The target is the Tfp pilus assembly protein PilF from Povalibacter: MLLLSALALLASCSSSPNRERVQLMQLARQADLNYQSGKFDVARQQYERLVAANPRFVPGHLRLGALAYRKGDVSSARERFEIATRLDPRNEQAKYNLAMLHLNEASRLLNDYAKLTAKATHRQDVLVLLSHLKEFGEK

The starting nanobody, numbered sequentially rather than by an antibody scheme, is: EVQLVESGGGLVQAGGSLRLSCAASGSISISNVMGWYRQAPGKQRVVVASISTSGRTSYSNSVKGRFTISRDNAKNTVYLQMNSLKPEDTAVYYCWLKGAFGLQYWGQGTQVTVSS

Predicted complex (target, then binder):
Amino acid sequence: MLLLSALALLASCSSSPNRERVQLMQLARQADLNYQSGKFDVARQQYERLVAANPRFVPGHLRLGALAYRKGDVSSARERFEIATRLDPRNEQAKYNLAMLHLNEASRLLNDYAKLTAKATHRQDVLVLLSHLKEFGEK
Amino acid sequence: EVQLVESGGGLVQAGGSLRLSCAASGSISISNVMGWYRQAPGKQRVVVASISTSGRTSYSNSVKGRFTISRDNAKNTVYLQMNSLKPEDTAVYYCWLKGAFGLQYWGQGTQVTVSS
């Protein structure tokens, strides 16, 4: 009885965090599969659960940021990518996502600039830059 | 949010042609891939053709030489010229866009029916 009670308490203390960690890892894998297959509403709910369980889960912030961008919520996307870079300053994906968010926003402004007038001071340079951005990220 | 609106579907005789169009609107990333998938009755949705903002194309083997994909970047519009249509091409054709961060968007689909 005391040995079983001690084993139950040890099993609860030692196996409960390990079992929860395994369950969260499986949820993360499932969320990534849903995201990759375009099941974005399901993936969003799964990543919200993952970040709620672990607010320092960088992949969750990155995916939630992308999903905010998908809905047109650029400010929430930026906030999520910034959180990711603060949590892991050496995360290459976080830096790339934040840079790409800003690049896409700048591209909209540059398109508007190029349409302002055919004689805009920087129009030619802007058009050349936009043409290169259309190729950026292609293999 | 990105919205995709297809047009150009319909009924056509085998050997005939159709031209599909899809206009994209909303917050579209500067670099993207647009294309077409199709879903025949009782089958899974499969890729037909795609084209990047830089003009790089890809076709499924079943449509090579018969279908031509093109795009107008100024209008964010993709076109699918479908020639030499076969009854096997009968499906719902979905416009598709892949943008930044691995995000994908789908149109509501347009029916293409090829009668023998």

All the structures and binding outcomes that follow are computed, and none has been measured.

Once I30Y and S31R are made in CDR1, the predicted interaction weakens. Tyr30 gives up Ile30's contact with target Leu133 and its backbone hydrogen bond to Asn104. Arg31 keeps Ser31's bond to the target's Phe136 backbone but loses the one to Lys134. Both side chains may be too large here.

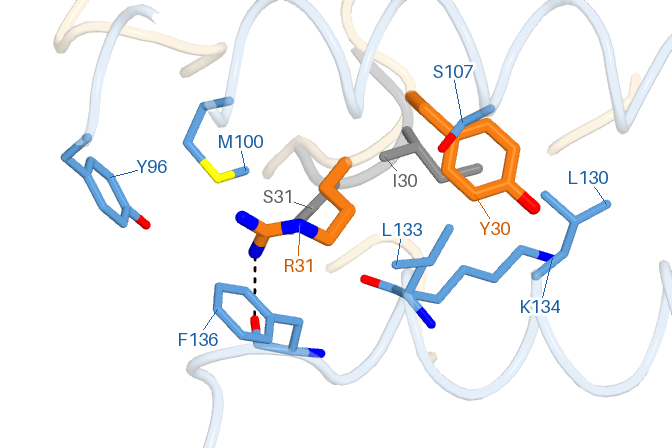
I30Y and S31R near target Ser107, Leu133, Lys134 and Phe136, with old side chains gray, new ones orange and target residues blue. In every panel, a dashed line is a polar contact in that particular model; the text goes by what most predictions agree on, which may be fewer bonds.

Given I30T and Y105H, the variant is expected to fall far short of the template, the best design so far. Ile30 lies against target Ser107, Leu133 and Lys134, and CDR3's Tyr105 against Arg70. Both replacements offer less nonpolar surface, but the variant cannot be docked reliably, so the cause is uncertain.

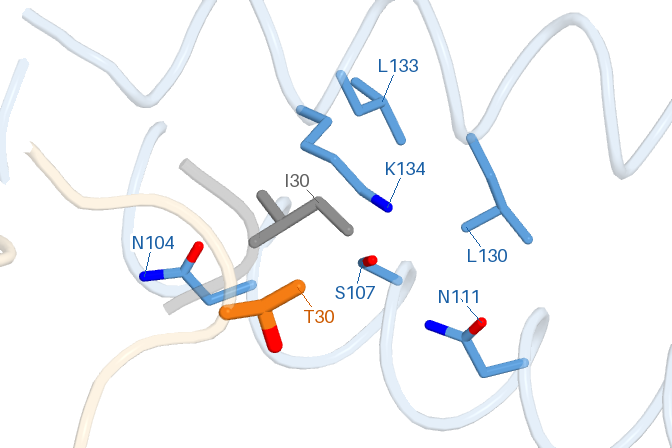
I30T with target Asn104, Ser107, Leu133 and Lys134.

Bottom line on S52N and L103Y: much poorer predicted binding. In the template, CDR2's Ser52 hydrogen-bonds to target Glu138, while CDR3's Leu103 fits among Phe40, Ala66 and Arg70. Tyrosine might crowd that spot, though no dependable model emerges to show it.

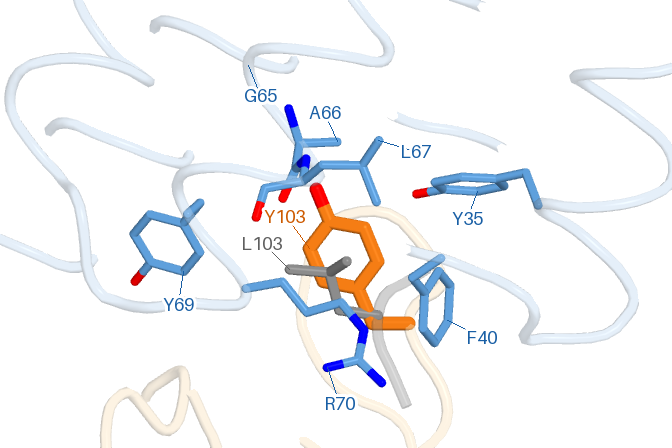
L103Y with target Phe40, Ala66 and Arg70.

With S31F and Q104S in place, the modelled interaction is badly undermined. Phe31 reaches target Met100, Leu103 and Leu133, but Ser31's backbone bonds disappear, as does binder Thr53's bond to Lys134. The ring seems to cost more than it adds. Binder position 104 is peripheral before and after.

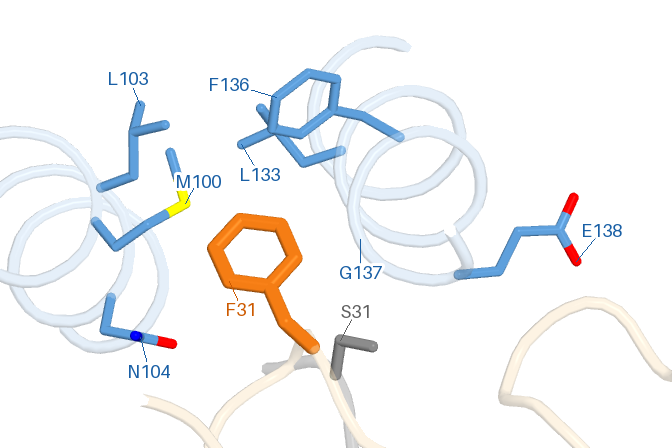
S31F with target Met100, Leu103, Leu133 and Phe136.

Given I28W, F101V, G102P and L103N, the variant should rank far below the template, and its placement is unresolved. Binder Ile28 and Gly102 make little contact, but Phe101 fills a pocket of target Ala66, Tyr69, Phe81, Asn97, Met100 and Leu101. Shrinking it while making the neighboring leucine polar plausibly strips CDR3 of its hydrophobic anchor.

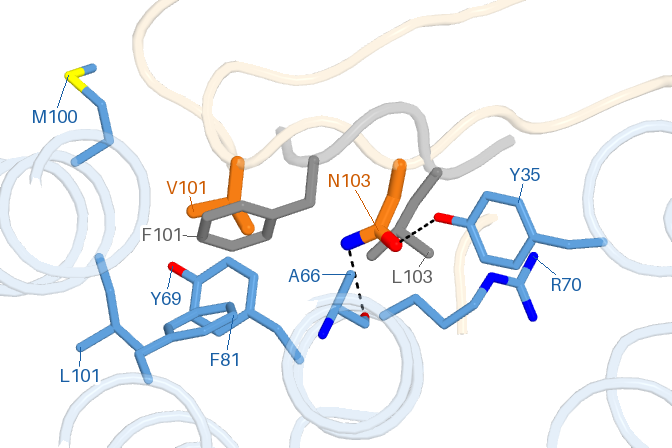
F101V and L103N with target Ala66, Tyr69, Arg70, Phe81 and Met100.

For R56L and L103G, the bottom line is poorer predicted binding. CDR2 position 56 only grazes the target's C-terminus either way. Glycine forfeits Leu103's packing against target Phe40, Ala66 and Arg70, which is the likelier cause.

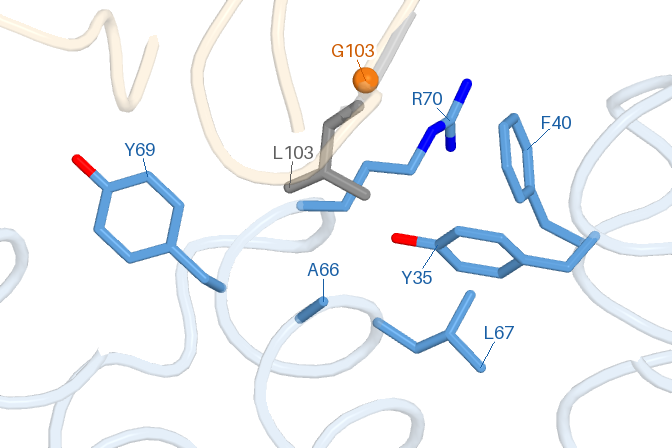
L103G with target Phe40, Ala66 and Arg70.

Once S27Y and S29D are made, the predicted interaction strengthens. Both CDR1 serines hardly reach the target. Tyr27 now lies against target Tyr69, Val74 and Arg108, hydrogen-bonding to the arginine, while Asp29 bonds to Tyr69 and Asn104 and forms a salt bridge with Arg108. A carboxylate suits this cluster of hydrogen-bond donors. The pair becomes the template.

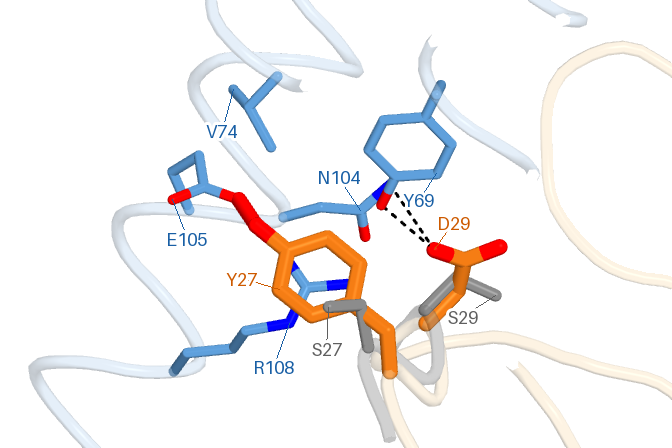
S27Y and S29D with target Tyr69, Val74, Asn104 and Arg108.

Given S31W and Y105F, the variant is expected to bind less well than the new template. Trp31 spreads over target Met100, Leu103 and Leu133, but binder Ile30 loses Leu133 and Lys134, as though pushed aside. Phe105, lacking the hydroxyl, trades target Arg70 for Phe40.

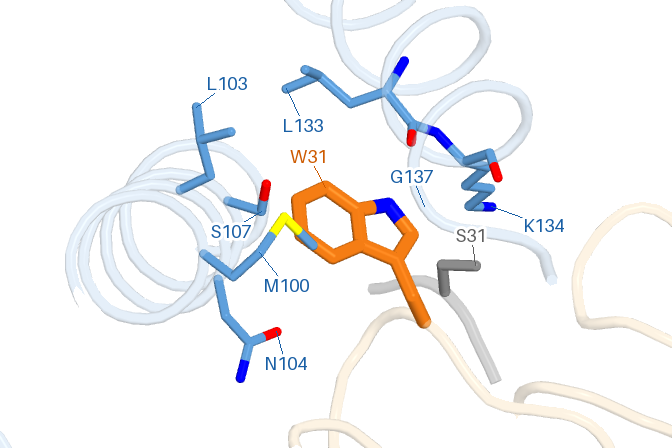
S31W with target Met100, Leu103, Leu133 and Lys134.

Bottom line on I30Q, F101Y, L103Y and Y105Q: a steep fall in predicted binding, with no trustworthy complex. All of these binder positions pack against the target, and each becomes more polar. The hydroxyl of Tyr101 may be unwelcome beside target Phe81 and Met100, but this trial cannot single it out.

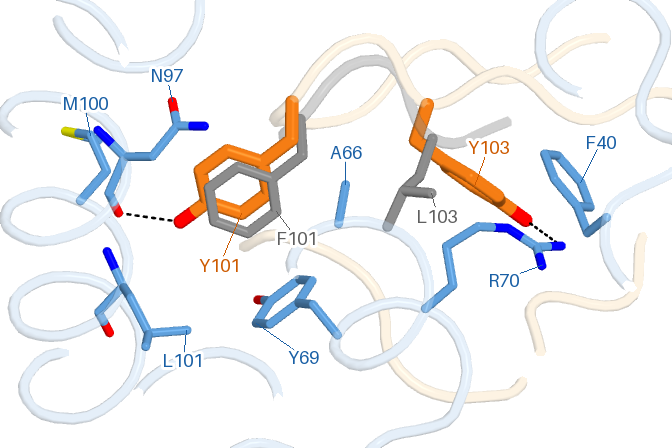
F101Y and L103Y with target Phe40, Ala66, Tyr69, Met100 and Leu101.

After S52H, T53S, S54G and Q104T, the modelled interaction is stronger, and all four are carried forward. The old CDR2 side chains hydrogen-bond to target Glu138. Now His52 bonds to the backbone of Lys134 and Phe136, Ser53 retains its predecessor's bond to Lys134, and Gly54 meets Lys134 backbone to backbone. Binder Arg56 takes up Glu138 through its own main chain. This closer fit to the target's helix end apparently outweighs lost bonds from binder Ile30, Ser31 and Gln104.

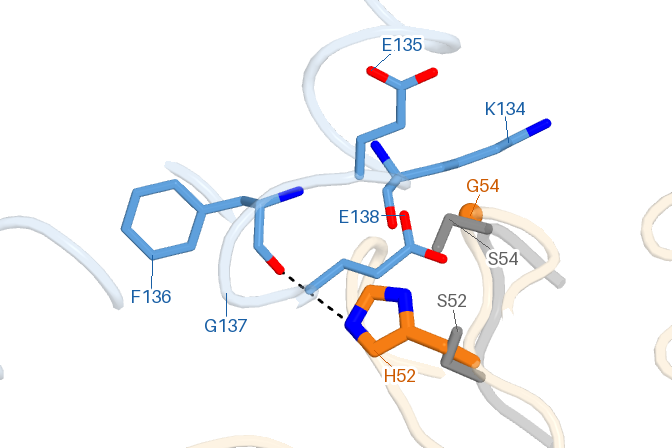
S52H and S54G with target Lys134, Glu135, Phe136 and Glu138.

Given D29Q and T104Y, the variant is predicted to fall short of the template. Gln29 still touches target Tyr69 and Asn104 but bonds to neither, suggesting that the shorter, charged aspartate fits better. Binder Tyr104 gains contact with Phe40 and a backbone bond to Arg70, evidently without making up the difference.

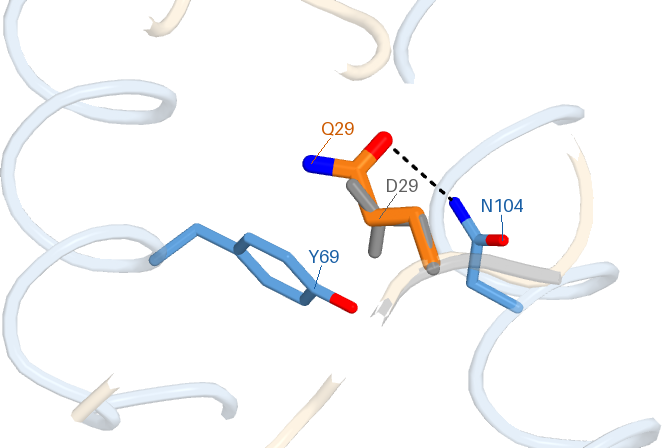
D29Q with target Tyr69 and Asn104.

The verdict on R56Q and Y105Q is weaker predicted binding. Gln56 preserves the arginine's contacts with target Glu138 and Lys139 and adds a bond to the Lys139 backbone. Gln105 only brushes Arg70, so losing the tyrosine's packing is the more plausible explanation.

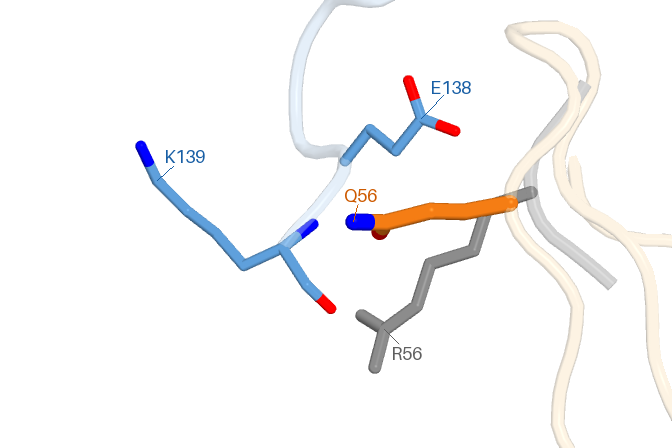
R56Q with target Glu138 and Lys139.

Once S31N and R56H are made, the predicted interaction is about the same, and the template stays. Asn31 extends Ser31's backbone bonding from target Phe136 to Leu133 and Lys134, but binder His52 loses its bond to Phe136, perhaps cancelling the gain. His56 reproduces the arginine's contacts.

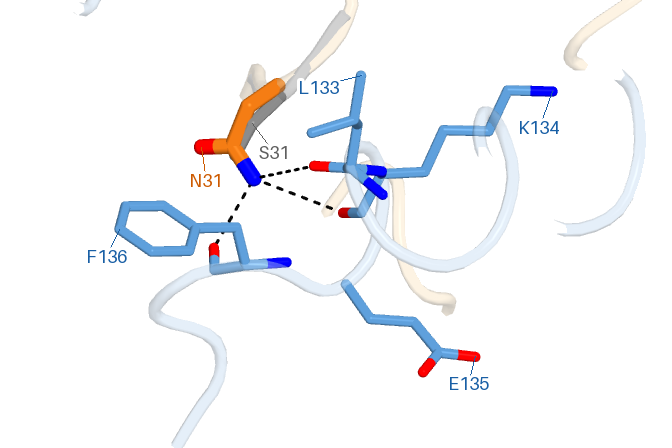
S31N with target Leu133, Lys134 and Phe136.

With S31D, S53F, F101G and Y105M, the variant is expected to trail the template by a wide margin, and no convincing binding mode appears. Glycine would empty Phe101's pocket, Asp31 would set a negative charge near target backbone carbonyls, and Phe53 would add bulk beside Lys134. Met105 also removes the ring from target Arg70. Any of these could contribute.

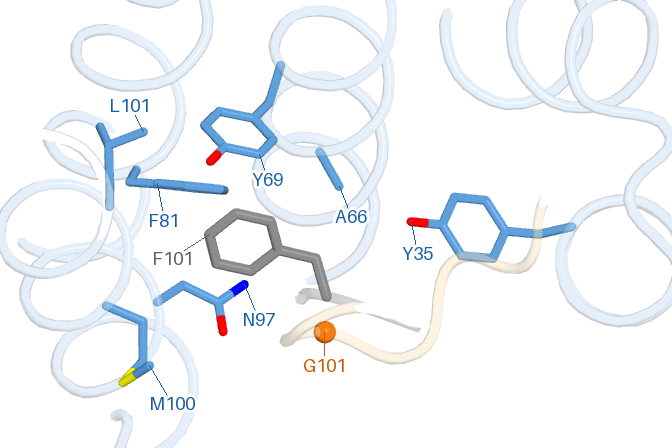
F101G, with the variant laid onto the earlier design's pose, among target Ala66, Tyr69, Phe81 and Met100.

Bottom line on S31A and A100S: improved predicted binding, and both join the template. Ala31 exchanges serine's hydrogen bond to target Phe136 for simple packing against it. In CDR3, Ser100 hydrogen-bonds to target Asn104, which alanine scarcely reaches. Both changes add a contact with little or no added bulk, though their shares cannot be separated.

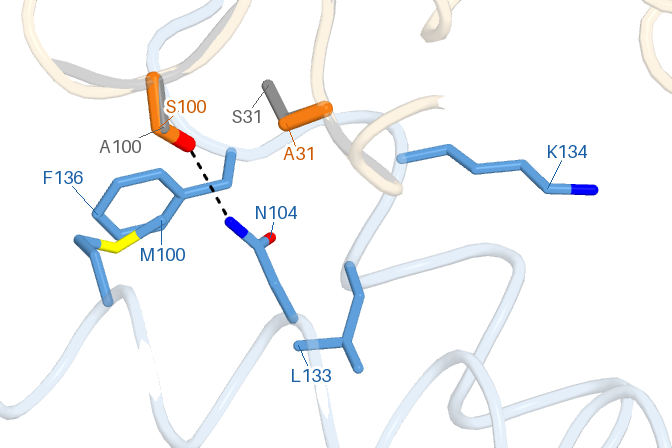
S31A and A100S with target Asn104, Lys134 and Phe136.

Once D29H and G54T are made, the modelled interaction weakens sharply. His29 touches target Tyr69 but loses the aspartate's bonds to it and to Asn104. Thr54 rests against Glu135 and gives up glycine's backbone bond to Lys134, which His52 also releases. A branched side chain may keep CDR2 from approaching closely.

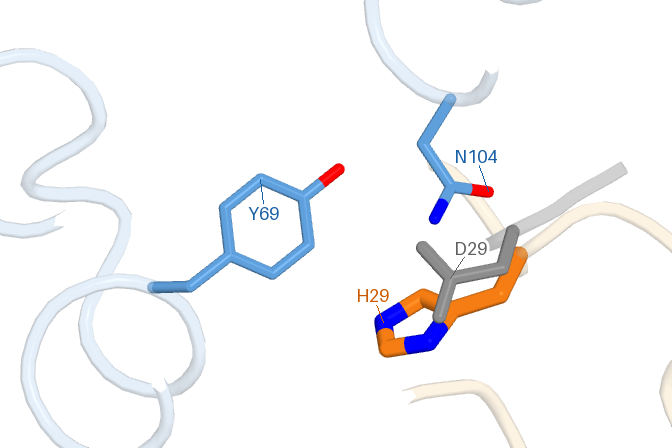
D29H with target Tyr69 and Asn104.

Given D29S and H52S, which restore two starting serines, the variant is expected to bind more weakly than the template. Ser29 is apparently too short to engage target Tyr69 and Asn104. Ser52 returns to Glu138 and abandons the backbone of Lys134 and Phe136, while binder Ala31 and Arg56 also lose contacts.

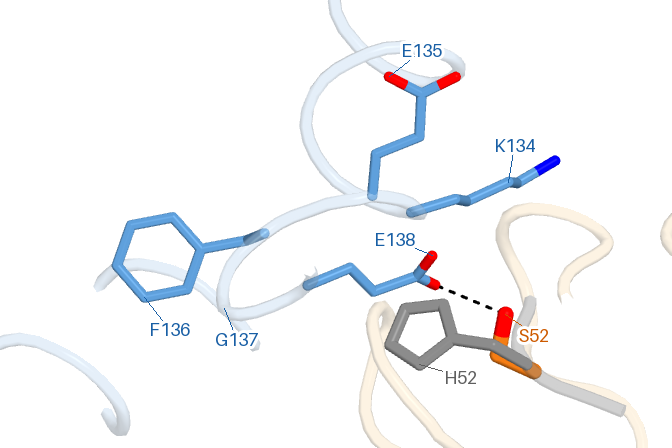
H52S with target Lys134, Phe136 and Glu138.

The best design overall carries S27Y, S29D, S31A, S52H, T53S, S54G, A100S and Q104T. It is predicted to bind far better than the start, with a confidently modelled interface: EVQLVESGGGLVQAGGSLRLSCAASGYIDIANVMGWYRQAPGKQRVVVASIHSGGRTSYSNSVKGRFTISRDNAKNTVYLQMNSLKPEDTAVYYCWLKGSFGLTYWGQGTQVTVSS

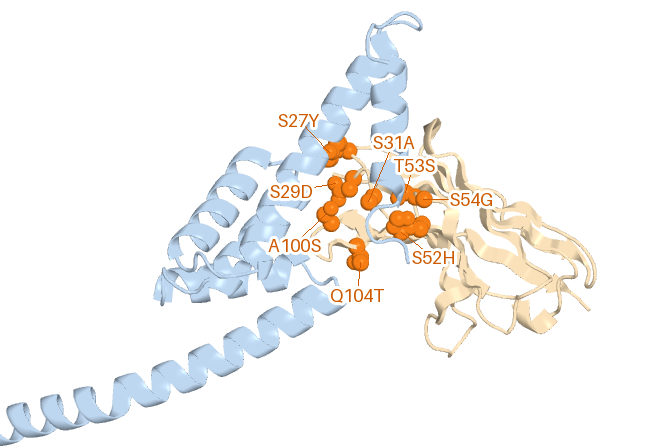
The final complex, with the target pale blue, the binder pale orange and side chains that differ from the start as orange spheres.

The predictions favor a binder with a hydrophobic CDR3 anchor: Phe101 in the pocket around target Tyr69, Phe81 and Met100, Leu103 against Phe40 and Ala66, and Tyr105 against Arg70. Beside it, they favor short polar side chains, with Asp29 bonding to target Tyr69 and Asn104, and Ser100 to Asn104. CDR1 does best with an aromatic Tyr27 against target Arg108, an aliphatic Ile30 against Leu133 and a small residue at 31. In CDR2, His52, Ser53 and Gly54 suit the exposed target backbone from Lys134 to Phe136, while position 56 seems tolerant.

The predictions argue against large side chains at binder position 31, branching at 54, and replacing Asp29, Ile30, Phe101, Leu103 or Tyr105. Because every trial combines substitutions, these preferences are inferences from recurring patterns and contacts.